Mutating a minibinder against a peptidase S26 domain

The target was a peptidase S26 domain-containing protein from Pentapetalae.

Target sequence: MQVLGPSMLPTLNITGDVVLVEHLSHRIGKLGSGDLVLVRSPLDPNRTLTKRIVAMEGDRVTLSLDPTRSFSSRSLVVPKGHVWIQGDNLYVSRDSRHFGPLPYGLIEGKVFMRVWPPNSFGLLG

Starting binder: PDFLIVIVDDGDTRAVARITRDAGGLRYEVVEVEEEDDDEDDEEFRRKADFARAVLKAYLAAR

Folding the sequences together gives this model.
Amino acid sequence: MQVLGPSMLPTLNITGDVVLVEHLSHRIGKLGSGDLVLVRSPLDPNRTLTKRIVAMEGDRVTLSLDPTRSFSSRSLVVPKGHVWIQGDNLYVSRDSRHFGPLPYGLIEGKVFMRVWPPNSFGLLG
Amino acid sequence: PDFLIVIVDDGDTRAVARITRDAGGLRYEVVEVEEEDDDEDDEEFRRKADFARAVLKAYLAAR
Repeated sequence: MQVLGPSMLPTLNITGDVVLVEHLSHRIGKLGSGDLVLVRSPLDPNRTLTKRIVAMEGDRVTLSLDPTRSFSSRSLVVPKGHVWIQGDNLYVSRDSRHFGPLPYGLIEGKVFMRVWPPNSFGLLG
Repeated sequence: PDFLIVIVDDGDTRAVARITRDAGGLRYEVVEVEEEDDDEDDEEFRRKADFARAVLKAYLAAR
């Protein structure tokens, strides 16, 4: 049961984190790799998700495609107007590895602070 | 500038409140809530949102 961690472990807890999101950084083009962002899900427009930007437009990302353990990977360049997002937990995240590059227009804002739980209080990113 | 308070569960948003500033200071309004309809959940959200607003107020004052 507890092996099904949230997509952002260890950065965010399984349940109950409260975060603050600001809108300025994405509006003025100040987002970069490593930033946490609130995004509108491309799979369900009624939902938002918290994920980390791994790559910006023009960056190359590498994907492993071979389950047989032969090292086989593919790469792609993130298209203009897009970012590549991933959850910090490799096992449970549905992210750009599932739905591809994310358009900028789906970024709702930058997650910059966790305020709850108190033992995890602090700036993020 | 507007801010959001977001309660996050497993990377998914459970609830969102928008913080705005007016003549009376910072206020928030709930703009998205997952379908859960439990009085205890509402009270917990309110406590967390009140705390988040207080933290943001202090953060902005310290800038």

All structures and binding outcomes described here were computed rather than measured.

Trial 1. The first mutations were Gly11→Ser/Asp12→Gln. Gly11, in a binder loop, made a backbone hydrogen bond with target Thr50, while Asp12 only grazed target Arg47, Thr48 and Leu49. The variant came out behind the starting design in the prediction and was dropped. It could not be placed on the target with confidence, so the cause was unclear.

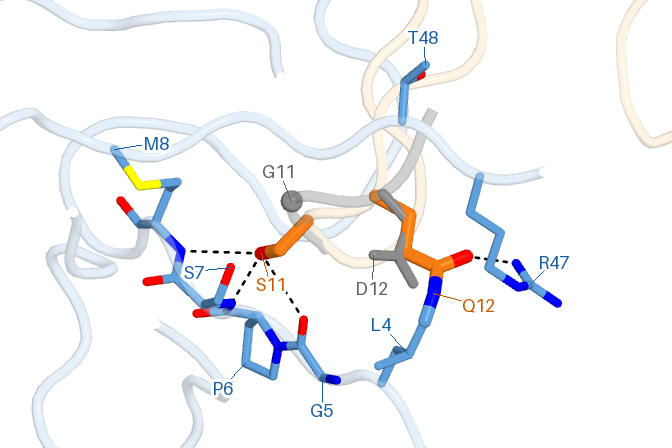
Gly11→Ser/Asp12→Gln near target Pro6, Ser7, Arg47 and Thr48, with old side chains in gray, new ones in orange and target residues in blue. The close-ups each come from a single predicted structure, whose polar contacts are dashed; the text counts only contacts that most of the models share.

Trial 2. Val8→Arg/Gly11→Glu put charges at two binder positions that had made only backbone hydrogen bonds, Val8 with target Gly16 and Asp17, and Gly11 with target Thr50. This was a better predicted binder and became the best design so far. Arg8 formed a salt bridge with target Asp17 and lay against Val19 and Thr50, although close to the like-charged Arg114. Glu11 paired with target Lys51 and hydrogen-bonded to Ser93 and the backbone of Asp88 and Asn89. Adding complementary charges at positions already held by the backbone probably helped, but the two contributions could not be separated.

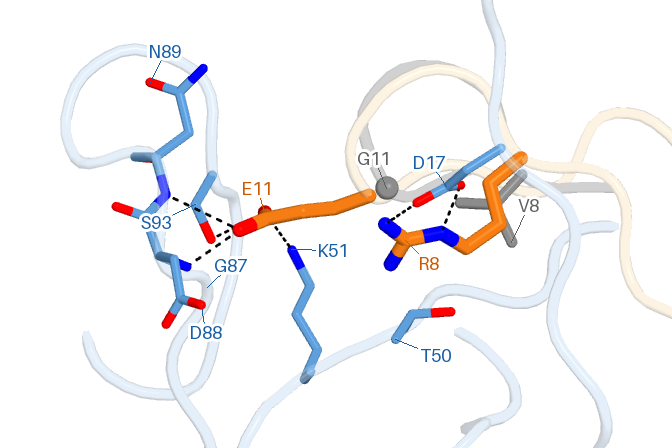
Val8→Arg/Gly11→Glu with target Asp17, Thr50, Lys51, Asp88, Asn89 and Ser93.

Trial 3. Leu4→Ile/Ile7→Lys altered the binder's first strand, where Leu4 rested on target Val21 and His23, and Ile7 on target Val18. By the model, the result was far less likely to bind, and it was discarded. No reliable complex emerged. A charge beside nonpolar Val18 may have been costly, as may branching next to the backbone at position 4.

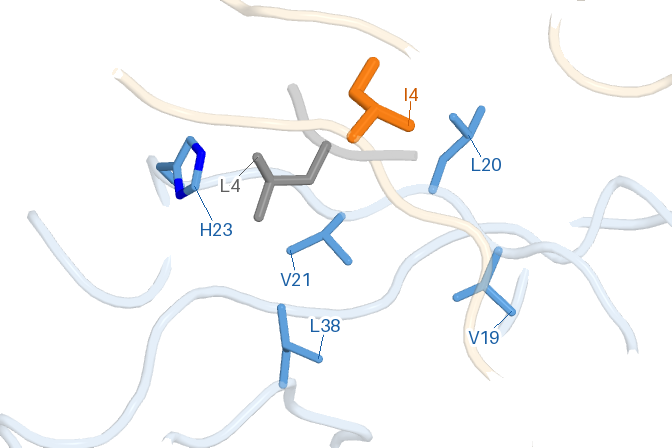
Leu4→Ile, overlaid on the earlier pose, near target Val21, His23 and Leu38.

Trial 4. Glu11→Asn/Tyr59→Lys replaced the partner of target Lys51 and a helix tyrosine that lay on target Phe112, Met113 and Leu123. The pair underperformed badly in silico and was not kept. The binder's placement became uncertain, plausibly because one mutation removed a salt bridge and the other offered a charge to a hydrophobic patch.

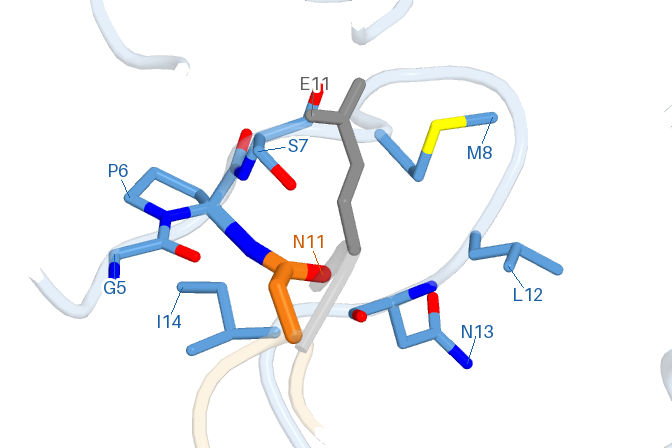
Glu11→Asn with target Pro6, Ser7, Met8 and Ile14.

Trial 5. Next came Leu4→Met/Thr13→His/Glu32→Ala. Binder Leu4 touched target Val21 and His23, Thr13 on the second strand hydrogen-bonded with target Thr48, and Glu32 formed a salt bridge with target Arg40. The prediction put this variant far behind the best design so far. Met4 preserved the leucine's contacts, but neither His13 nor Ala32 held on to the target. Losing threonine, whose small hydroxyl-bearing side chain can reinforce a backbone pairing, was a plausible cause, though it was not tested alone.

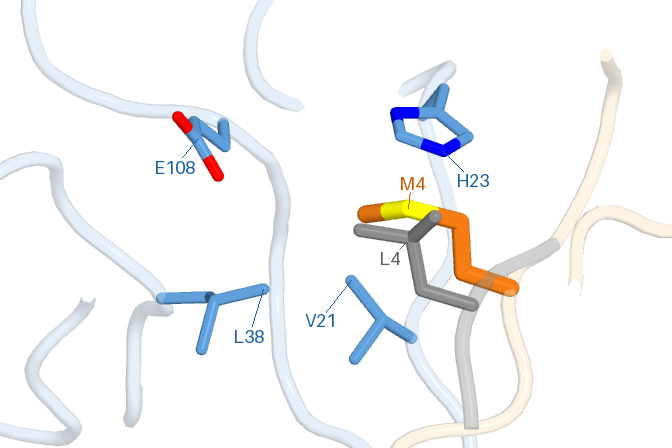
Leu4→Met with target Val21, His23, Leu38 and Glu108.

Trial 6. Asp2→Leu/Asp9→Glu/Glu32→Gln changed three acidic binder residues. Asp2 and Asp9 had only brushed target His23 and Asn13, respectively, while Glu32 paired with target Arg40. A much poorer predicted binder resulted, and it was set aside. Leu2 gained a backbone bond with His23, but the Arg40 bridge disappeared, as did contacts from binder Val6 to target Leu38 and binder Glu11 to target Asp88. These modest shifts did not clearly explain so large a fall.

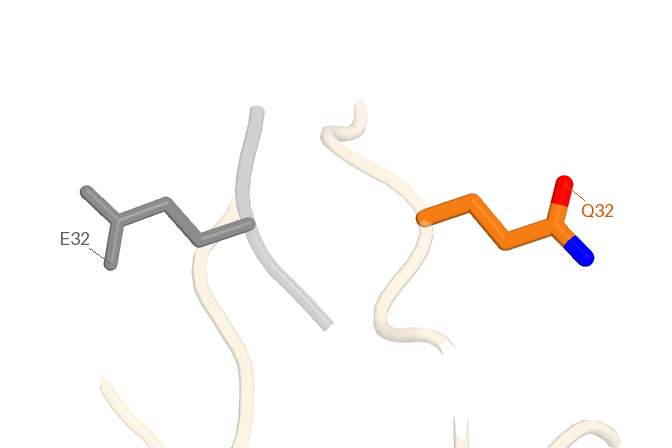
Glu32→Gln, with the earlier binder overlaid on the new pose and no target residue close enough to draw.

Trial 7. In Ile5→Leu/Arg14→Glu, the binder's old isoleucine had skimmed target Val18, Val19 and Leu20, and its arginine had no lasting target contact. The variant underperformed in silico and was dropped. Leu5 sat more closely on Val18 and Leu20, and binder Ala52 reached target Val115, but binder Val55 left target Phe121. The added packing may have come at the cost of the helix's fit.

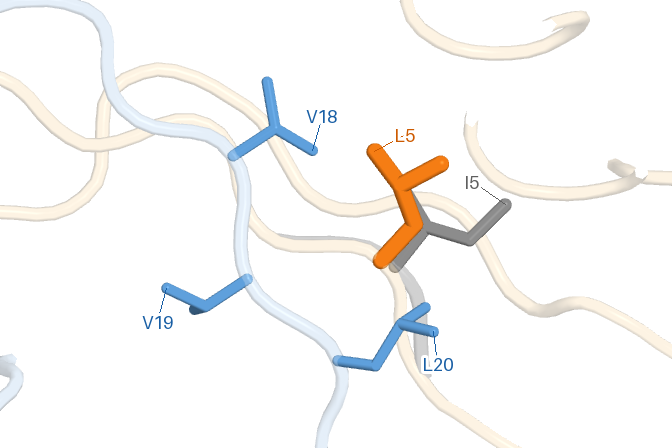
Ile5→Leu beside target Val18, Val19 and Leu20.

Trial 8. Asp9→Glu/Glu11→Arg lengthened a binder residue that grazed target Asn13 and reversed the charge of the one paired with target Lys51. The model rated this design far less likely to bind, so neither mutation was retained. It gave no dependable pose, but repulsion between Arg11 and Lys51 was a reasonable suspect.

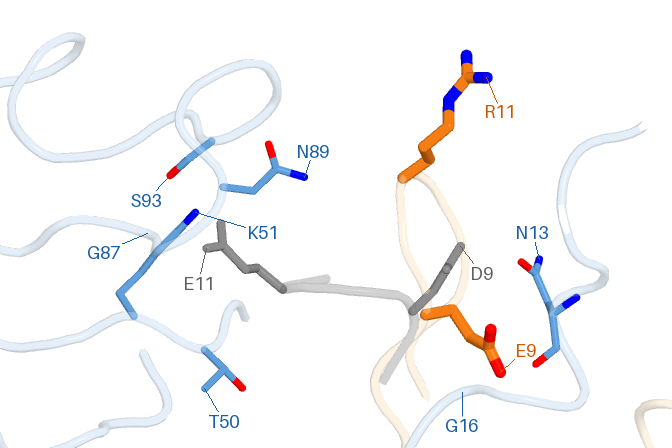
Asp9→Glu/Glu11→Arg, overlaid on the earlier pose, near target Asn13, Thr50, Lys51 and Ser93.

Trial 9. Ile19→Val/Lys48→Ser shortened two binder side chains. Ile19 lightly touched target Leu20, while Lys48, on the helix, lay against target Val18 and Trp116 and hydrogen-bonded to the Gly16 backbone. This came out behind in the prediction and was not kept. Val19 had no steady partner and Ser48 hardly reached Val18, suggesting that lysine's long hydrocarbon stem had supplied useful packing.

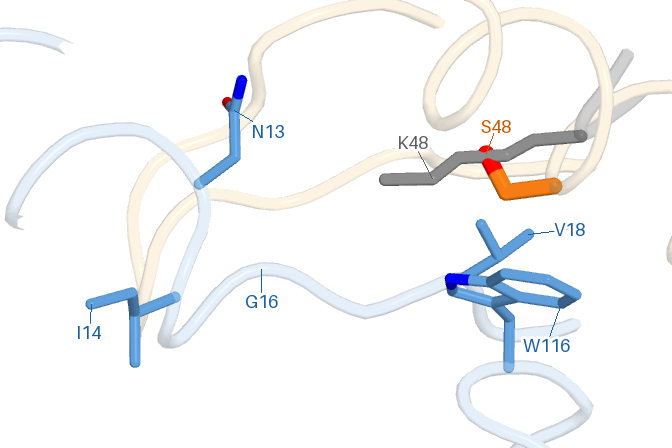
Lys48→Ser with target Gly16, Val18 and Trp116.

Trial 10. Asp9→Ser/Glu32→Ile removed two negative charges from the binder, one at the fringe of target Asn13 and one paired with target Arg40. The variant was a far poorer predicted binder and was abandoned. Without a trustworthy complex, the loss could not be traced to either mutation.

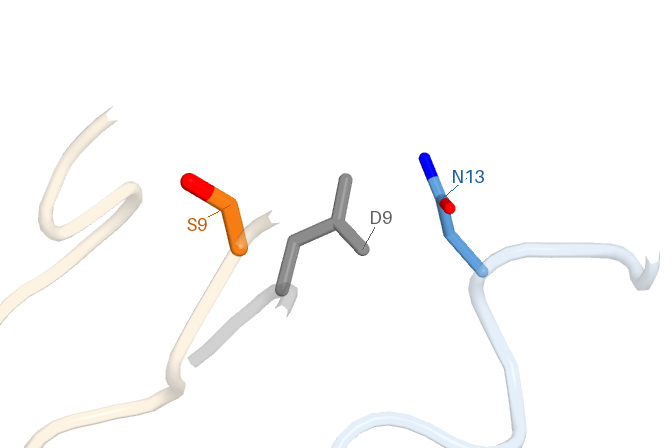
Asp9→Ser, overlaid on the earlier pose, beside target Asn13.

Trial 11. Leu4→Phe/Ile7→Leu/Arg47→Met followed. Binder Leu4 had rested on target Val21 and His23, and Ile7 on target Val18, while the binder's Arg47 made no regular target contact. The combination outperformed the best design so far in silico and took its place. Phe4 kept the same partners, Leu7 made only light contact, and Met47 stayed off the target. Nearby, binder Asp2 gained a backbone bond with His23, and Val6 shifted its packing from target Val19 to Val21. The broader ring may have seated this end of the strand better, although no mutation was isolated.

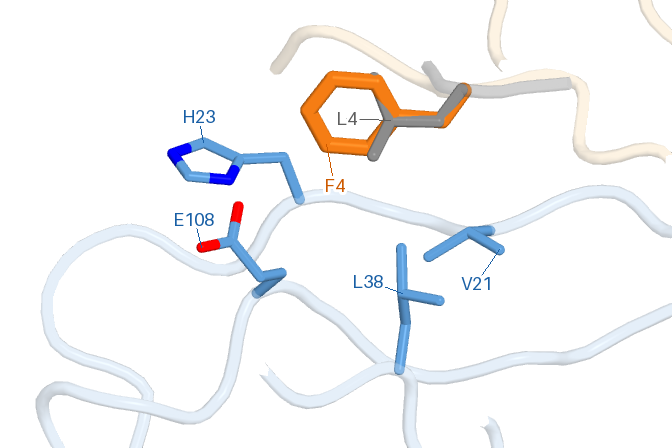
Leu4→Phe with target Val21, His23, Leu38 and Glu108.

Trial 12. The single mutation Phe3→Leu replaced a first-strand ring that lay on target Glu22 and Phe112. It finished far behind in the prediction, and Phe3 stayed. Leucine touched the same two residues, while the binder's distant Glu11 lost its contacts with target Gly87 and Asp88. A flat aromatic face probably suited Phe112 better and may have helped position the whole strand.

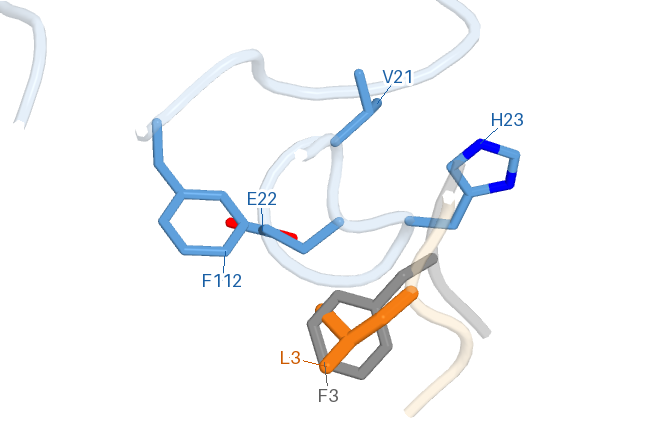
Phe3→Leu with target Val21, Glu22, His23 and Phe112.

Trial 13. Asp2→Ser changed a binder residue that shared a backbone hydrogen bond with target His23. The two designs came out about level in the prediction, and Asp2 was retained. Serine made the same bond, as might be expected for a contact that does not use the side chain.

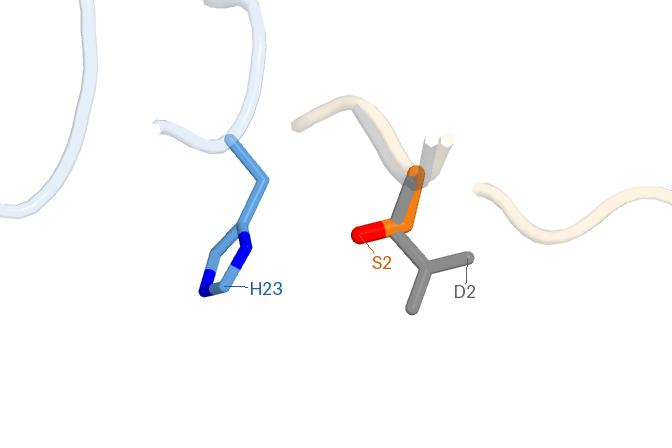
Asp2→Ser beside target His23.

Trial 14. Val6→Leu/Glu11→His/Asp41→Lys spanned the binder's strand, loop and helix. Val6 paired with the backbone of target Val19 and touched Val21, Glu11 bridged to target Lys51, and Asp41 grazed target Asn13. By the model, binding became much less likely, and the variant was rejected. Its pose was unresolved. Loss of the negative charge at position 11 was a likely contributor, perhaps alongside crowding at position 6.

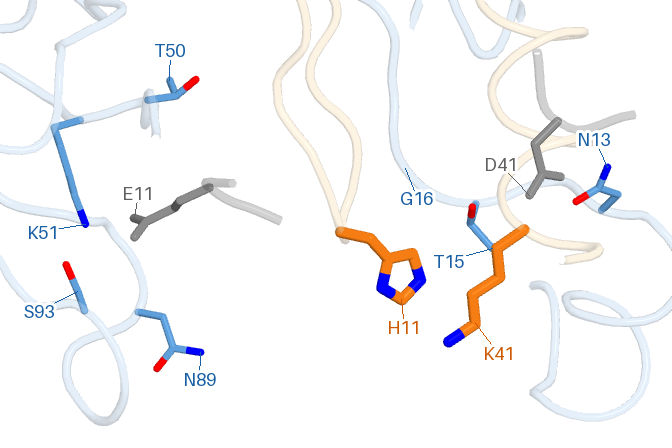
Glu11→His/Asp41→Lys, overlaid on the earlier pose, near target Asn13, Thr50, Lys51 and Ser93.

Trial 15. Glu11→Met/Asp12→Asn/Glu32→Asp changed binder residues that by then formed salt bridges with target Lys51, Arg47 and Arg40, respectively. The design underperformed by a wide margin in silico and was dropped. No convincing complex was found. Methionine has roughly glutamate's reach without its charge, and asparagine is also neutral, so two neighbouring salt bridges were presumably lost together.

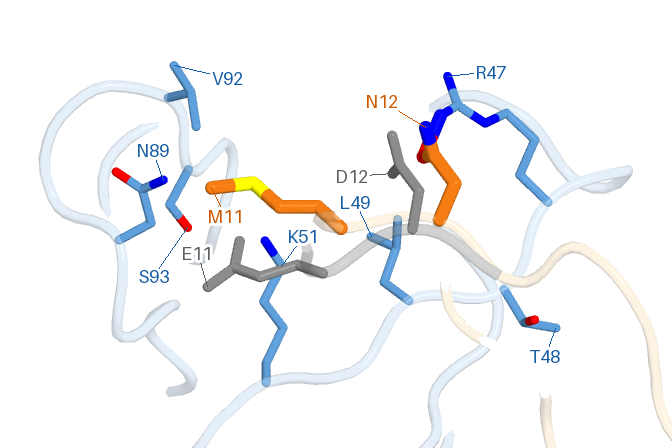
Glu11→Met/Asp12→Asn with target Arg47, Leu49, Lys51 and Ser93.

Trial 16. Tyr28→Met lay on the binder's third strand, where the tyrosine had no persistent contact with the target. It came out ahead in the prediction and was carried forward. Met28 did not engage the target either. Elsewhere, the backbone of binder Pro1 gained a hydrogen bond to target His23, and Glu32 lost its bridge to target Arg40, which therefore seemed dispensable. The contacts did not explain the gain, which may have arisen within the binder's own fold.

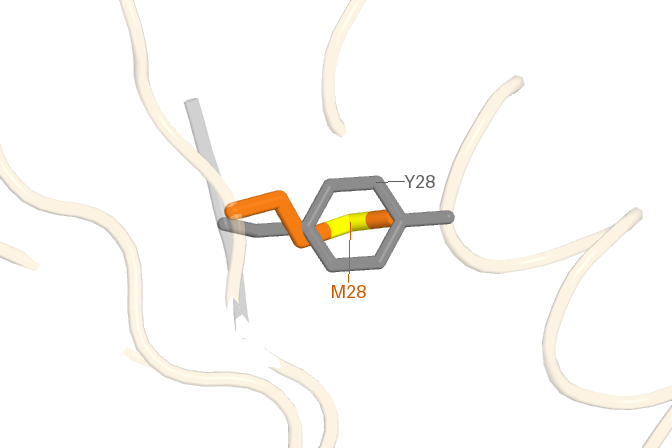
Tyr28→Met, with no target residue near enough to be shown.

Trial 17. Before Glu11→Asp/Asp12→Leu/Phe51→Tyr, binder Glu11 contacted target Thr50, Lys51, Gly87 and Asp88, Asp12 paired with target Arg47, and the helix residue Phe51 lay on target Val115 and Trp116. The variant was a poorer predicted binder and was not adopted. Asp11 kept Thr50 and the Lys51 bridge but no longer reached Gly87 or Asp88. Leu12 traded its salt bridge for packing against target Leu49, and Tyr51 added a hydrogen bond to the Val115 backbone. The shorter acid or the missing Arg47 pairing may have outweighed those additions.

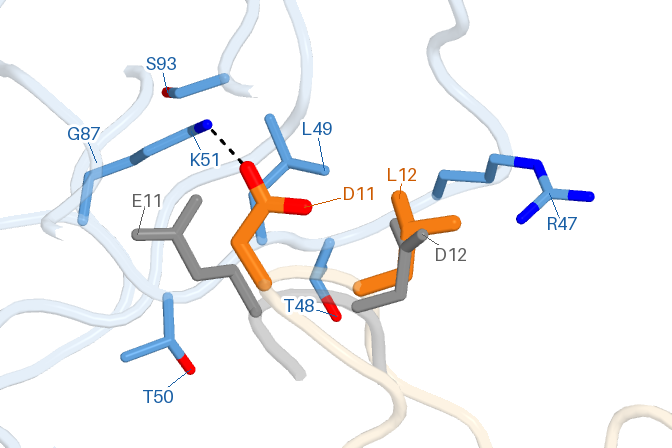
Glu11→Asp/Asp12→Leu with target Arg47, Leu49, Thr50, Lys51 and Gly87.

Trial 18. Phe3→Tyr/Val6→Asp made the binder's first strand more polar. Phe3 had rested against target Val21, Glu22 and Phe112, and Val6 shared a backbone bond with target Val19. The prediction placed the pair far behind, and it was discarded. The binder had no well-defined position. Burying a carboxylate near target Val19, Val21 and Leu38 would probably be costly, though the tyrosine could also have contributed.

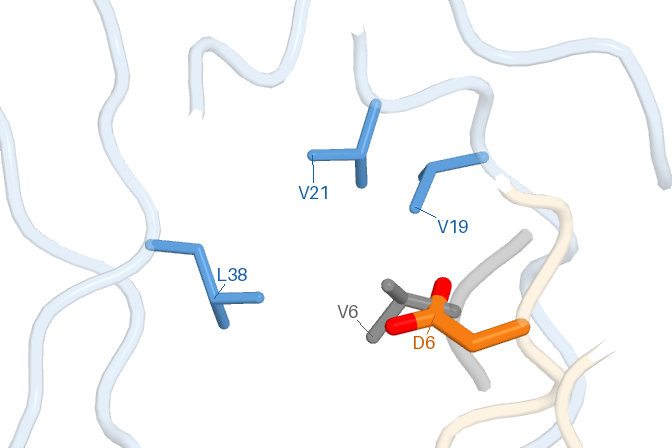
Val6→Asp with target Val19, Val21 and Leu38.

Trial 19. Val6→Ile/Leu7→Asn/Tyr59→Leu involved the binder's backbone partner of target Val19, a neighbour that brushed target Asp17 and Val18, and the ring covering target Phe112, Met113 and Leu123. This design was much less likely to bind, by the model, and was not kept. No secure pose was available to inspect, but a disturbed strand pairing or reduced cover of the hydrophobic patch could have been responsible.

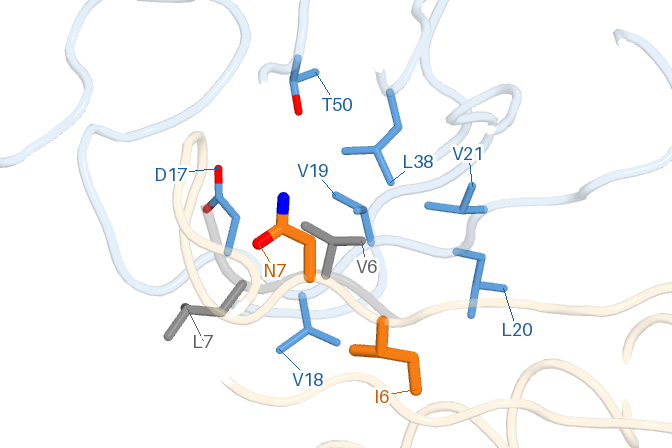
Val6→Ile/Leu7→Asn, overlaid on the earlier pose, near target Asp17, Val18, Val19 and Val21.

The best design overall came from trial 16 and carried Leu4→Phe/Ile7→Leu/Val8→Arg/Gly11→Glu/Tyr28→Met/Arg47→Met. It was a far better predicted binder than the starting design, and its interface was modelled with confidence.

Final binder: PDFFIVLRDDEDTRAVARITRDAGGLRMEVVEVEEEDDDEDDEEFRMKADFARAVLKAYLAAR

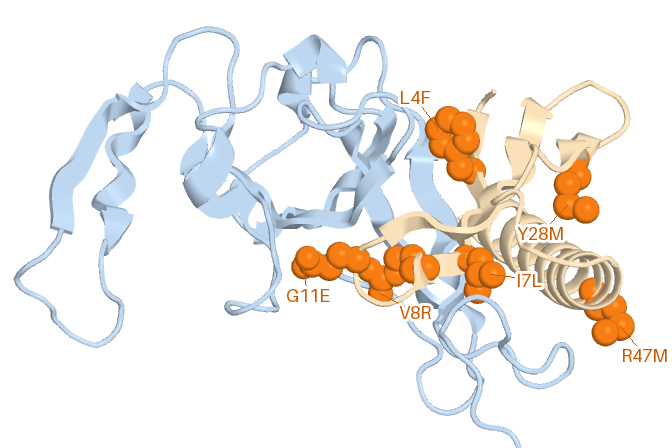
The whole final complex, with the target in pale blue, the binder in pale orange and side chains that differ from the start as orange spheres.

For this target, the predictions favored a binder strand whose backbone paired with target Asp17, Val19, Val21 and His23. Along it, the clearest side-chain preference was Phe3 over leucine beside target Phe112, whereas position 2 accepted aspartate or serine. Phe4 against target Val21 and His23, and Arg8 opposite target Asp17, each belonged to a favored combination. Every variant that replaced Val6 or made position 7 polar fell far behind, though always with other mutations present.

Just beyond that strand, the predictions favored glutamate at binder position 11, with the charge to pair with target Lys51 and the length to reach Gly87 and Asp88. No variant replacing it kept pace, even with aspartate, although none changed it alone. Beside it, the preferred design kept acidic Asp12 against target Arg47 and Thr13 hydrogen-bonded to target Thr48.

On the binder's helix, the predictions favored keeping the long Lys48 over target Val18 and Trp116, and the aromatic Tyr59 over target Phe112, Met113 and Leu123, with binder Phe51, Val55 and Leu56 covering the nonpolar surface between them. They weighed against shrinking these side chains, placing charged groups against hydrophobic patches, and neutralizing or reversing the charge facing target Lys51.